# A nanobody against a DUF1059 domain-containing protein

The target is a DUF1059 domain-containing protein, shown here as a sequence that may be a single domain of it. Its site is a largely helical surface that includes a short loop, and the binder is a nanobody (VHH).

Target sequence: MKTFTCKEIMNGEGGCDEAFEAETAMDIAKQSATHFMNSTDEAHKPMREMMASSPSEEEQKKWWDWFNSEWDKKEEV

Starting nanobody: QLQLVESGGGLVQAGGSMRLSCAASRNIARYIMGWHRQAPGKQRELVAKILDTATIYADSVKGRFTISRDNTKNTVYLQMNSLKVEDTAVYYCAAFDFSDFEQYWGQGTQVTVSS

Folding the sequences together gives this model.
């Protein structure tokens, strides 16, 4: 079980203090995606706009590689 | 692999309504399901996405289009109301799979809005 905050997932691009807990990086990504899709404020706008676009396969792979690296560094709770 | 098949497209008069369906070959509960469209001479654009109950719509369709899904039938829908000529496009069903971080596409269905 690992915990990430919205701010950590947004990596300095904004976000909030909402926390997500899961056993896999995939489930953190899914929880955060739902969170961004439900958002309406400016703090989440960068990710909301990315979710509303069609990023290239290369852009998606870069983000996923970065997030998996962060997952591997994160301590279990 | 996940297969997506669109249906429900066709010819409709401006101001009319149409409902598109997208049947998936497996359970869709874990996917971001969506609709995109491509008009002649334009790039493919997002129309709507749904994950669980969360939705995103393109500004051009907000208030007119509704995305929904039925996980028991592995089907996603796009209800299109107050159709305009500019809604004419090929509409594609899409699914994003978090397990492999990849997007899957259907073959598309033509929607033509006549004035």
């Amino acid at each position: 079980m690992k915990t990430f905050t919205c701010k950590e997932i947004m990596n300095g691009e904004g976000g909030c203090d909402e926390a997500f807990e899961a056993e896999t990086a995939m489930d953190i990504a899914k929880q955060s995606a739902t969170h961004f899709m439900n958002s309406t404020d400016e703090a989440h706008k960068p990710m909301r706009e990315m979710m509303a676009s069609s990023p290239s396969e290369e852009e998606q792979k870069k983000w996923w590689d970065w997030f998996n690296s962060e997952w591997d560094k994160k301590e279990e709770v | 692999q996940l297969q997506l098949v669109e249906s429900g497209g066709g010819l409709v008069q401006a101001g009319g309504s149409m409902r598109l369906s997208c049947a998936a070959s497996r359970n869709i509960a874990r996917y971001i399901m969506g609709w995109h469209r491509q008009a002649p001479g334009k790039q493919r654009e997002l129309v709507a996405k749904i994950l669980d109950t969360a939705t995103i719509y393109a500004d051009s369709v907000k208030g007119r289009f509704t995305i929904s899904r039925d996980n028991t039938k592995n089907t996603v829908y796009l209800q299109m109301n107050s159709l305009k000529v500019e809604d004419t496009a090929v509409y594609y069903c899409a699914a994003f799979d978090f397990s492999d971080f990849e997007q899957y596409w259907g073959q598309g269905t033509q929607v033509t809005v006549s004035s």

Nothing here is measured: structures and outcomes alike are computed predictions. Residues are numbered sequentially along each chain, not by an antibody scheme. Every mutation is in the binder, and each mutant is compared with the parent sequence, meaning the best design so far.

## CDR2 and the neighbouring loops

Does R30K/S99R compromise recognition of the target?

Result: Yes, predicted recognition is compromised. In the parent sequence, R30 in CDR1 grazes target K30, and S99 in CDR3 grazes target M26. The mutant cannot be placed reliably on the target, and neither mutation can be blamed alone.

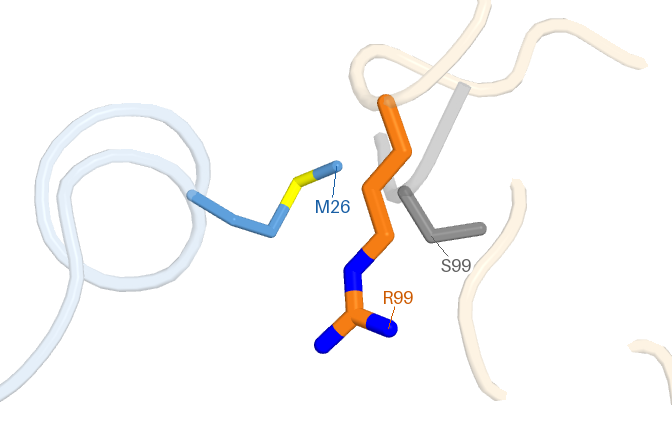
S99R beside target M26, with the old side chain gray, the new one orange and target residues blue. Each close-up shows one of several predicted models, with close polar atoms joined by dashes; a bond that most other predictions lack is treated as absent in the text.

May I ask whether L51Y is bad news for binding?

Result: No, the prediction is neither good nor bad. Leucine at this CDR2 position rests against target A33, T34 and M37. Tyrosine covers the same helical patch, and binder D52 gains contact with target T34. There seems to be room for a ring, but the parent sequence keeps leucine.

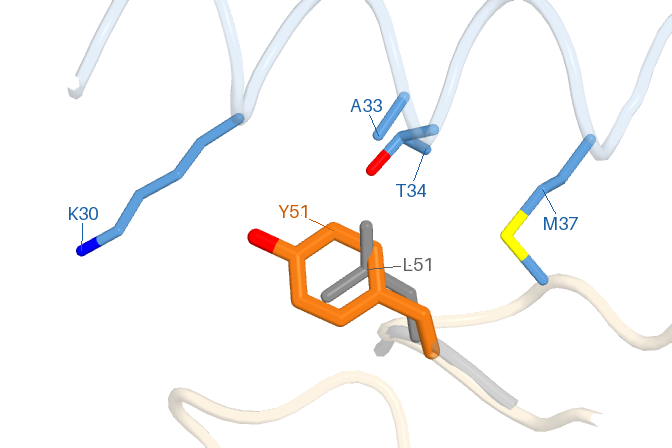
L51Y with target K30, A33, T34 and M37.

Suppose K49T is introduced. What happens to binding?

Result: It is predicted to weaken. K49 in CDR2 donates a hydrogen bond to the backbone of target M51. Threonine is probably too short to span that gap, though the mutant gives no dependable structure to check.

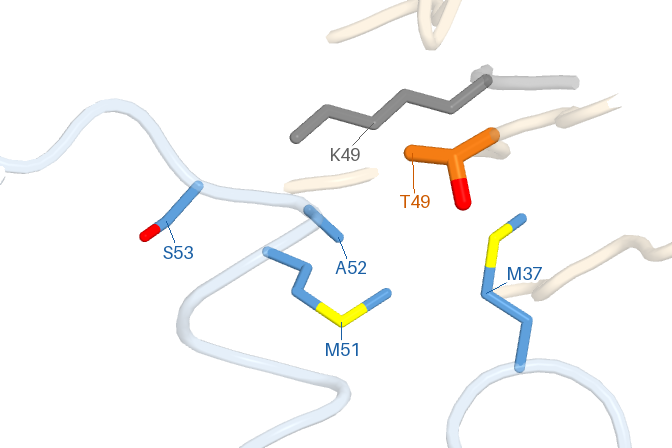
K49T with target M37, M51, A52 and S53.

Is T55I harmful or helpful to the complex?

Result: Helpful, in the prediction, and T55I enters the parent sequence. Threonine and isoleucine at this CDR2 position both only brush target M37, but binder K49 now settles against that methionine. The benefit may be indirect, with the more hydrophobic side chain adjusting how the loop sits.

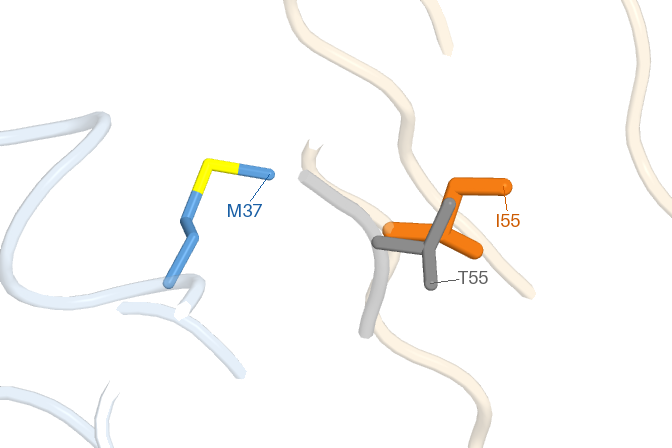
T55I beside target M37.

Does D52I/I56P compromise recognition of the target?

Result: Yes, predicted recognition is severely compromised, with no reliable placement. In the parent's CDR2, D52 skims target K30 and T34, while I56 lies against target M37, M51 and A52. Proline could disturb both that hydrophobic cluster and the backbone, but its effect cannot be separated from that of D52I.

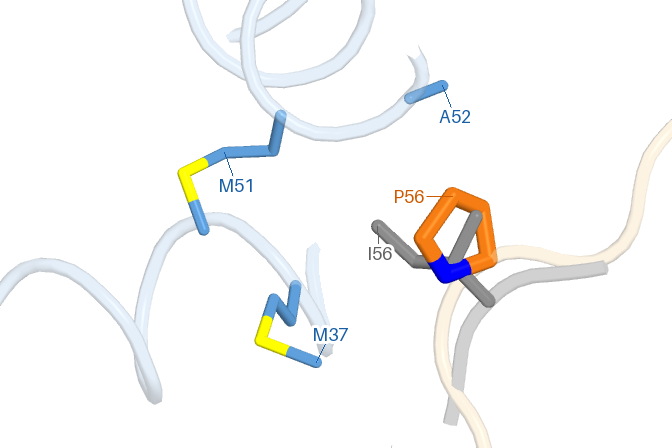
I56P laid onto the parent's pose, with target M37, M51 and A52.

Is L51I bad news for binding?

Result: Yes, very bad news for predicted binding. Binder L51 contacts target K30, A33, T34 and M37 in this parent, whereas the mutant finds no convincing fit. Since tyrosine is tolerated, shape is a likelier problem than size: isoleucine branches next to the backbone, unlike leucine or tyrosine.

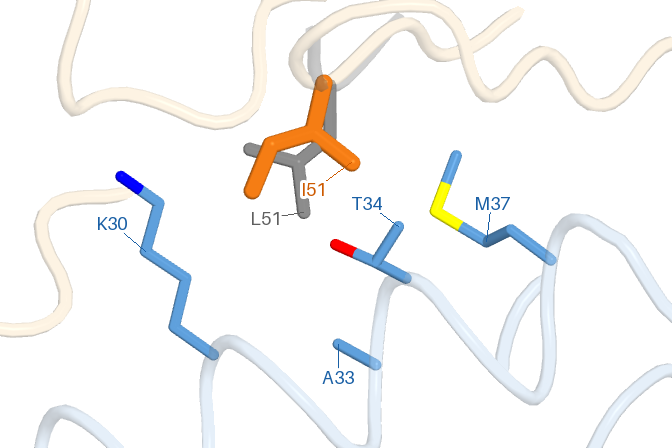
L51I with target K30, A33, T34 and M37.

Suppose the binder carries A54T. What happens to binding?

Result: It is expected to weaken. A54 in CDR2 sits against target M37. Threonine keeps that contact and also meets target N38, forming a hydrogen bond to it. These added contacts do not explain the decline, and they show that a new hydrogen bond need not mean a better design.

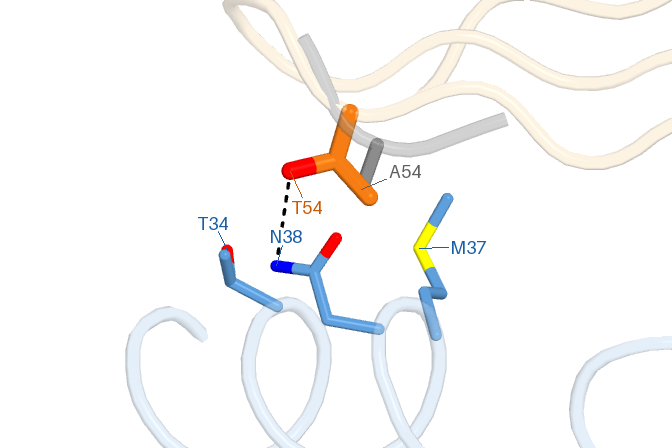
A54T with target T34, M37 and N38.

## CDR3 and the target helices

Is F96V harmful or helpful to the complex?

Result: Harmful, as modelled. Either side chain at this CDR3 position only grazes target Q60, but CDR2 contacts change. Binder K49 gains a hydrogen bond to the backbone of target S53, binder D52 a salt bridge with target K30, and binder A54 a contact with target T34, which binder L51 loses. The ring may help set the angle at which the nanobody sits.

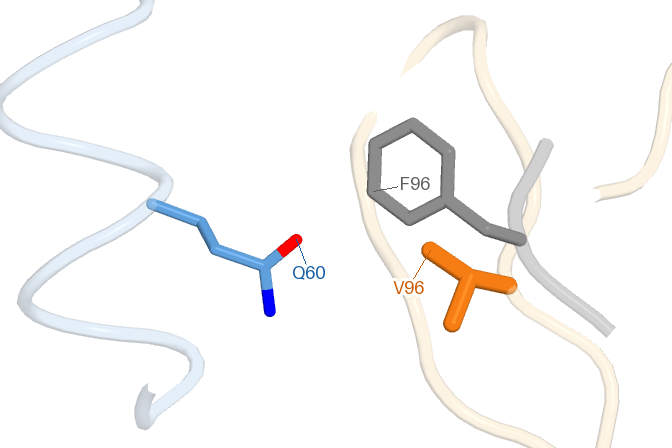
F96V beside target Q60.

Does S99L/F101Y compromise recognition of the target?

Result: Yes, predicted recognition suffers greatly, and the mutant's position is uncertain. Binder S99 hardly reaches target M26, whereas binder F101 nestles against target Q60, W63 and W64. An added hydroxyl may fit poorly beside those tryptophans, although the bulkier residue at 99 could also contribute.

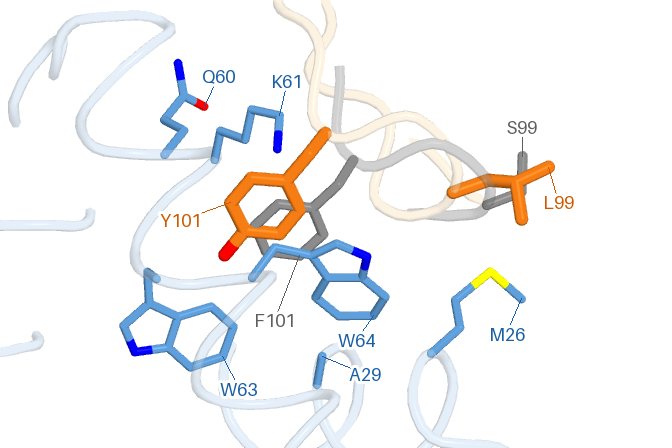
S99L/F101Y with target M26, A29, Q60, K61, W63 and W64.

May I ask whether Q103D is bad news for binding?

Result: No, it is good news for predicted binding, and Q103D joins T55I in the parent sequence. Glutamine at this CDR3 position has no lasting contact with the target, while aspartate forms a hydrogen bond with target Q60. Its shorter side chain plausibly puts an acceptor where that amide can reach it.

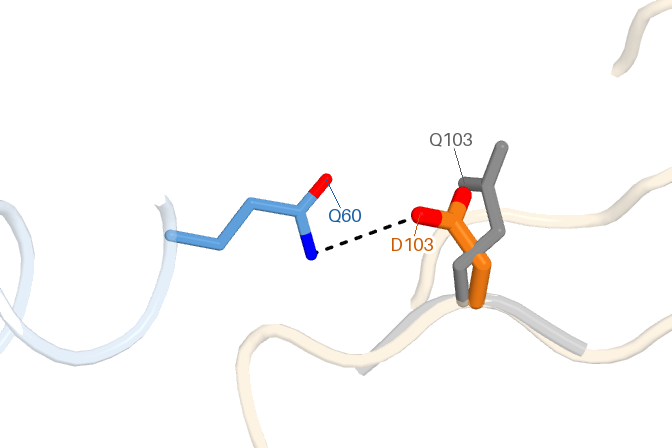
Q103D beside target Q60.

## Around target M37 and M51

Suppose I55F is introduced. What happens to binding?

Result: It is predicted to weaken sharply. Phenylalanine, like isoleucine, only brushes target M37, and binder K49 loses its contact with that methionine. Isoleucine thus outranks both threonine and phenylalanine, suggesting that this position needs a compact shape as well as hydrophobicity.

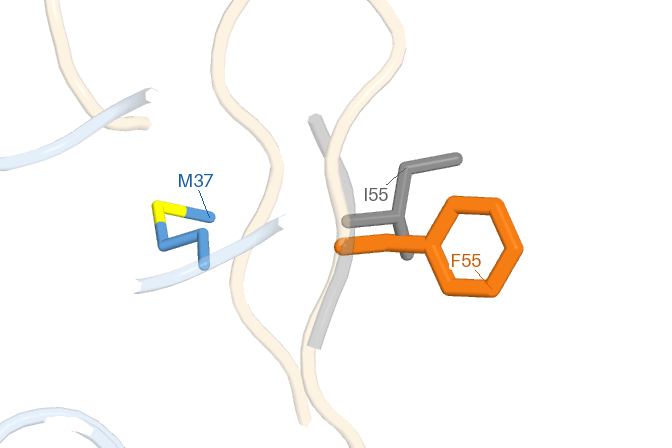
I55F beside target M37.

Is I32R/E102K harmful or helpful to the complex?

Result: Neither; the prediction is roughly neutral, and the pair is not kept. In CDR1, I32 skims target M51, while arginine lies against target M37. In CDR3, lysine removes the like-charge pairing of E102 with target E57 but only grazes target Q60. Framework H36 also gains packing against target S54. The two mutations may each be neutral or may offset one another.

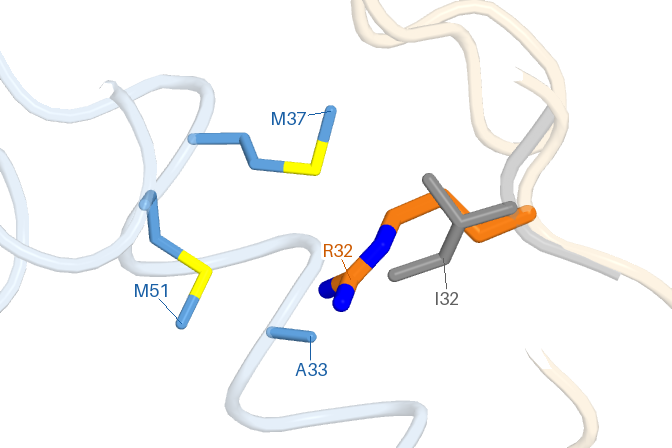
I32R with target A33, M37 and M51.

Does K49M/F101N compromise recognition of the target?

Result: Yes, predicted recognition is badly compromised, and no trustworthy complex emerges. Binder K49 leans on target M37 and bonds to the backbone of target M51, a hydrogen bond that a methionine side chain cannot donate. Binder F101 has a backbone hydrogen bond with target Q60 and covers target Q60, W63 and W64 with a ring that asparagine lacks. Either loss could matter.

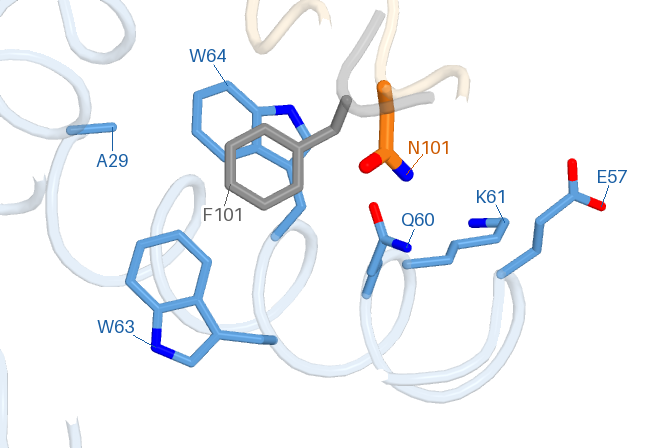
F101N with target A29, E57, Q60, K61, W63 and W64.

## The helix bearing target M26 and K30

Is S99D bad news for binding?

Result: Yes, it is bad news for predicted binding. Serine scarcely meets target M26, whereas aspartate presses against it. Holding a charge against a nonpolar side chain probably costs more in lost hydration than the closer contact returns.

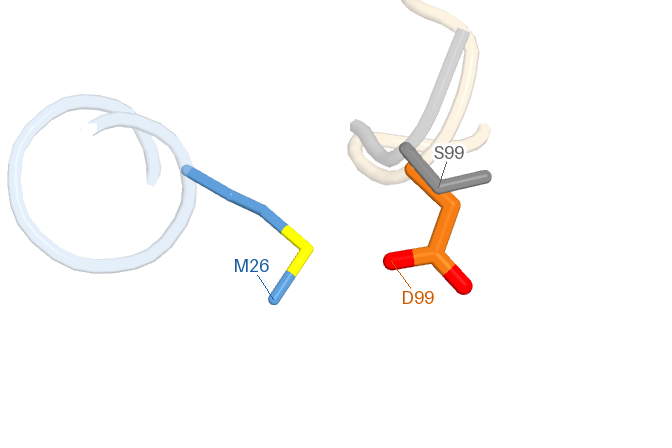
S99D beside target M26.

Suppose the binder carries R30D/L51Y. What happens to binding?

Result: It is expected to improve, and both mutations enter the parent sequence. Binder R30 holds a positive charge near target K30, whereas D30 forms a salt bridge with it. At binder position 51, tyrosine keeps leucine's contacts with target K30 and M37 and trades target T34 for A33. Binder D52 now rests on and hydrogen-bonds to target T34, and binder T53 bonds to target N38, while binder K49 leaves target M37. L51Y alone is neutral in the starting sequence, which points toward the charge reversal, but R30D is not tested alone and the two may cooperate.

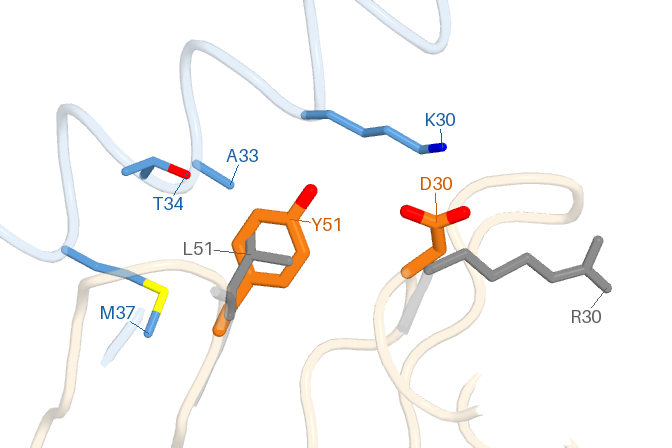
R30D/L51Y with target K30, A33, T34 and M37.

Is F98L harmful or helpful to the complex?

Result: Very harmful, in the prediction. F98 in CDR3 spreads across target M26, A29, K30 and A33, about two turns of helix, and the mutant cannot be positioned with confidence. Leucine is also hydrophobic, so the broad, flat ring is probably what this patch needs.

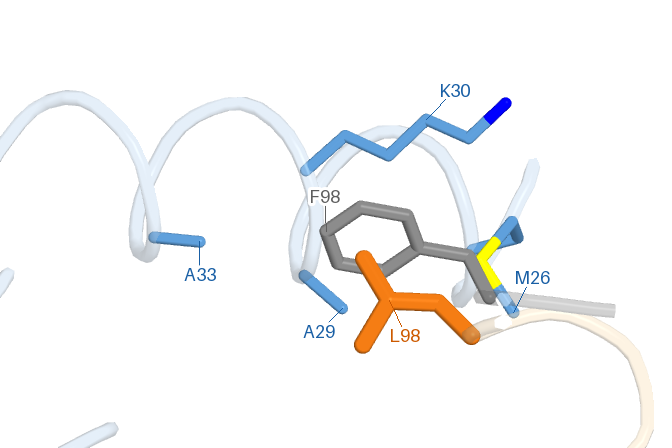
F98L with target M26, A29, K30 and A33.

## CDR3 and CDR1 across the site

Does E102S compromise recognition of the target?

Result: No, predicted recognition is about the same, and the parent sequence keeps E102. This glutamate lies against target K61 and forms a salt bridge with it, but is also near the like-charged target E57. Serine merely brushes target Q60, and binder F101 loses its contact with target A29 and its backbone hydrogen bond with target Q60. Relief from repulsion may balance these losses.

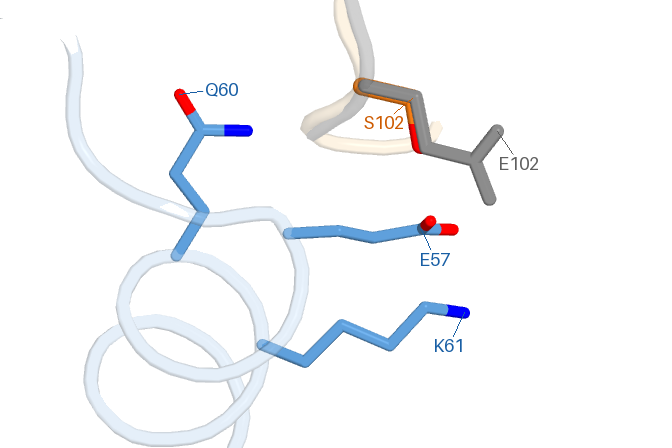
E102S with target E57, Q60 and K61.

May I ask whether I32N is bad news for binding?

Result: Yes, very bad news for predicted binding, with no dependable fit. Binder I32 touches target A33 and M51 only lightly, so its contacts do not explain the size of the drop. Arginine is tolerated here alongside E102K, perhaps because its long stem offers nonpolar bulk that asparagine lacks.

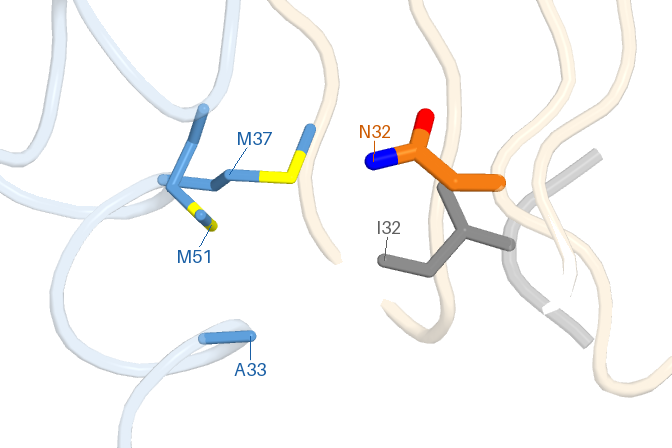
I32N with target A33, M37 and M51.

Suppose F96K/F101N is introduced. What happens to binding?

Result: It is predicted to weaken greatly. Binder F96 rests against target Q60 in this parent, and lysine substitutes a hydrogen bond. Binder F101 fits against target A29, Q60, W63 and W64, with a backbone hydrogen bond to Q60, whereas asparagine only skims target E57, Q60, K61 and W64. Binder F98 also loses target A29, and binder D103 its bond to target Q60. Polar groups seem a poor exchange for the two rings, though each mutation's share is unknown.

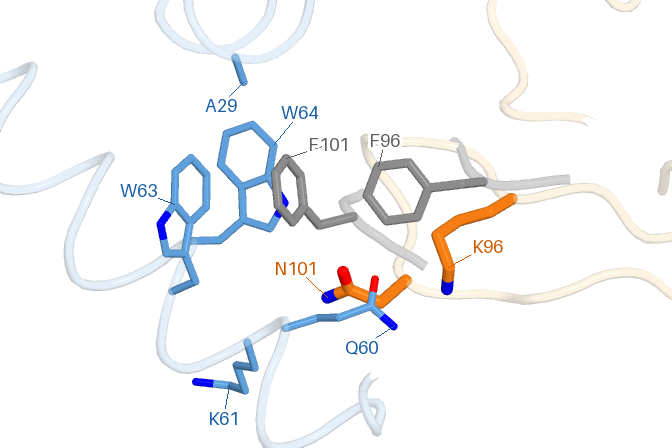
F96K/F101N with target A29, Q60, K61, W63 and W64.

## The whole interface

The best design of the series carries R30D/L51Y/T55I/Q103D. It ranks far above the starting nanobody, and its interface is predicted with confidence.

Final nanobody: QLQLVESGGGLVQAGGSMRLSCAASRNIADYIMGWHRQAPGKQRELVAKIYDTAIIYADSVKGRFTISRDNTKNTVYLQMNSLKVEDTAVYYCAAFDFSDFEDYWGQGTQVTVSS

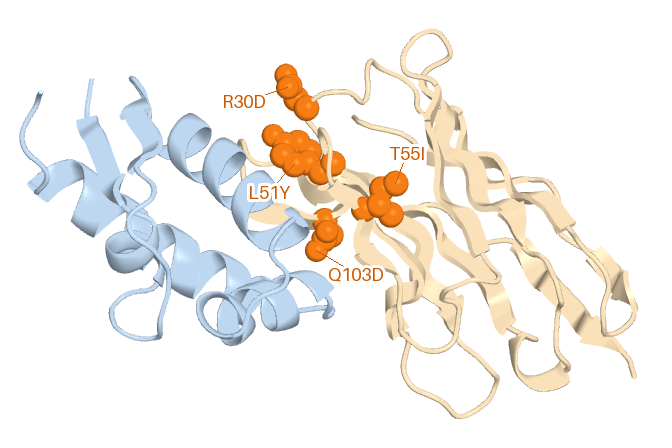
The final complex, with the target pale blue, the binder pale orange and the side chains that differ from the start as orange spheres.

The predictions favor a binder with two phenylalanines in CDR3 carrying much of the hydrophobic contact: F98 on target M26, A29, K30 and A33, and F101 against target Q60, W63 and W64. The case for F98 rests on a single mutation, while that for F101 comes from paired ones. Nearby, binder position 96 does better with phenylalanine than valine.

In CDR2, they favor a long hydrogen-bond donor at 49 to reach the backbone of target M51, leucine or tyrosine at 51, a small alanine at 54 and isoleucine at 55. Binder I56 covers target M37, M51 and A52, while framework L46 and H36 meet target A52 and S54, respectively. Acidic side chains are favored where they have a partner, as binder D30 has in target K30 and binder D103 in target Q60. Binder position 102 appears permissive.

The predictions disfavor a shorter side chain at 49, branching next to the backbone at 51, threonine at 54, an aromatic ring at 55, asparagine at 32, aspartate at 99 and loss of the CDR3 rings. Proline at 56 and tyrosine at 101 are also suspect, though each appears only with a second mutation. Overall, they favor matching shape and charge to this surface over simply adding contacts.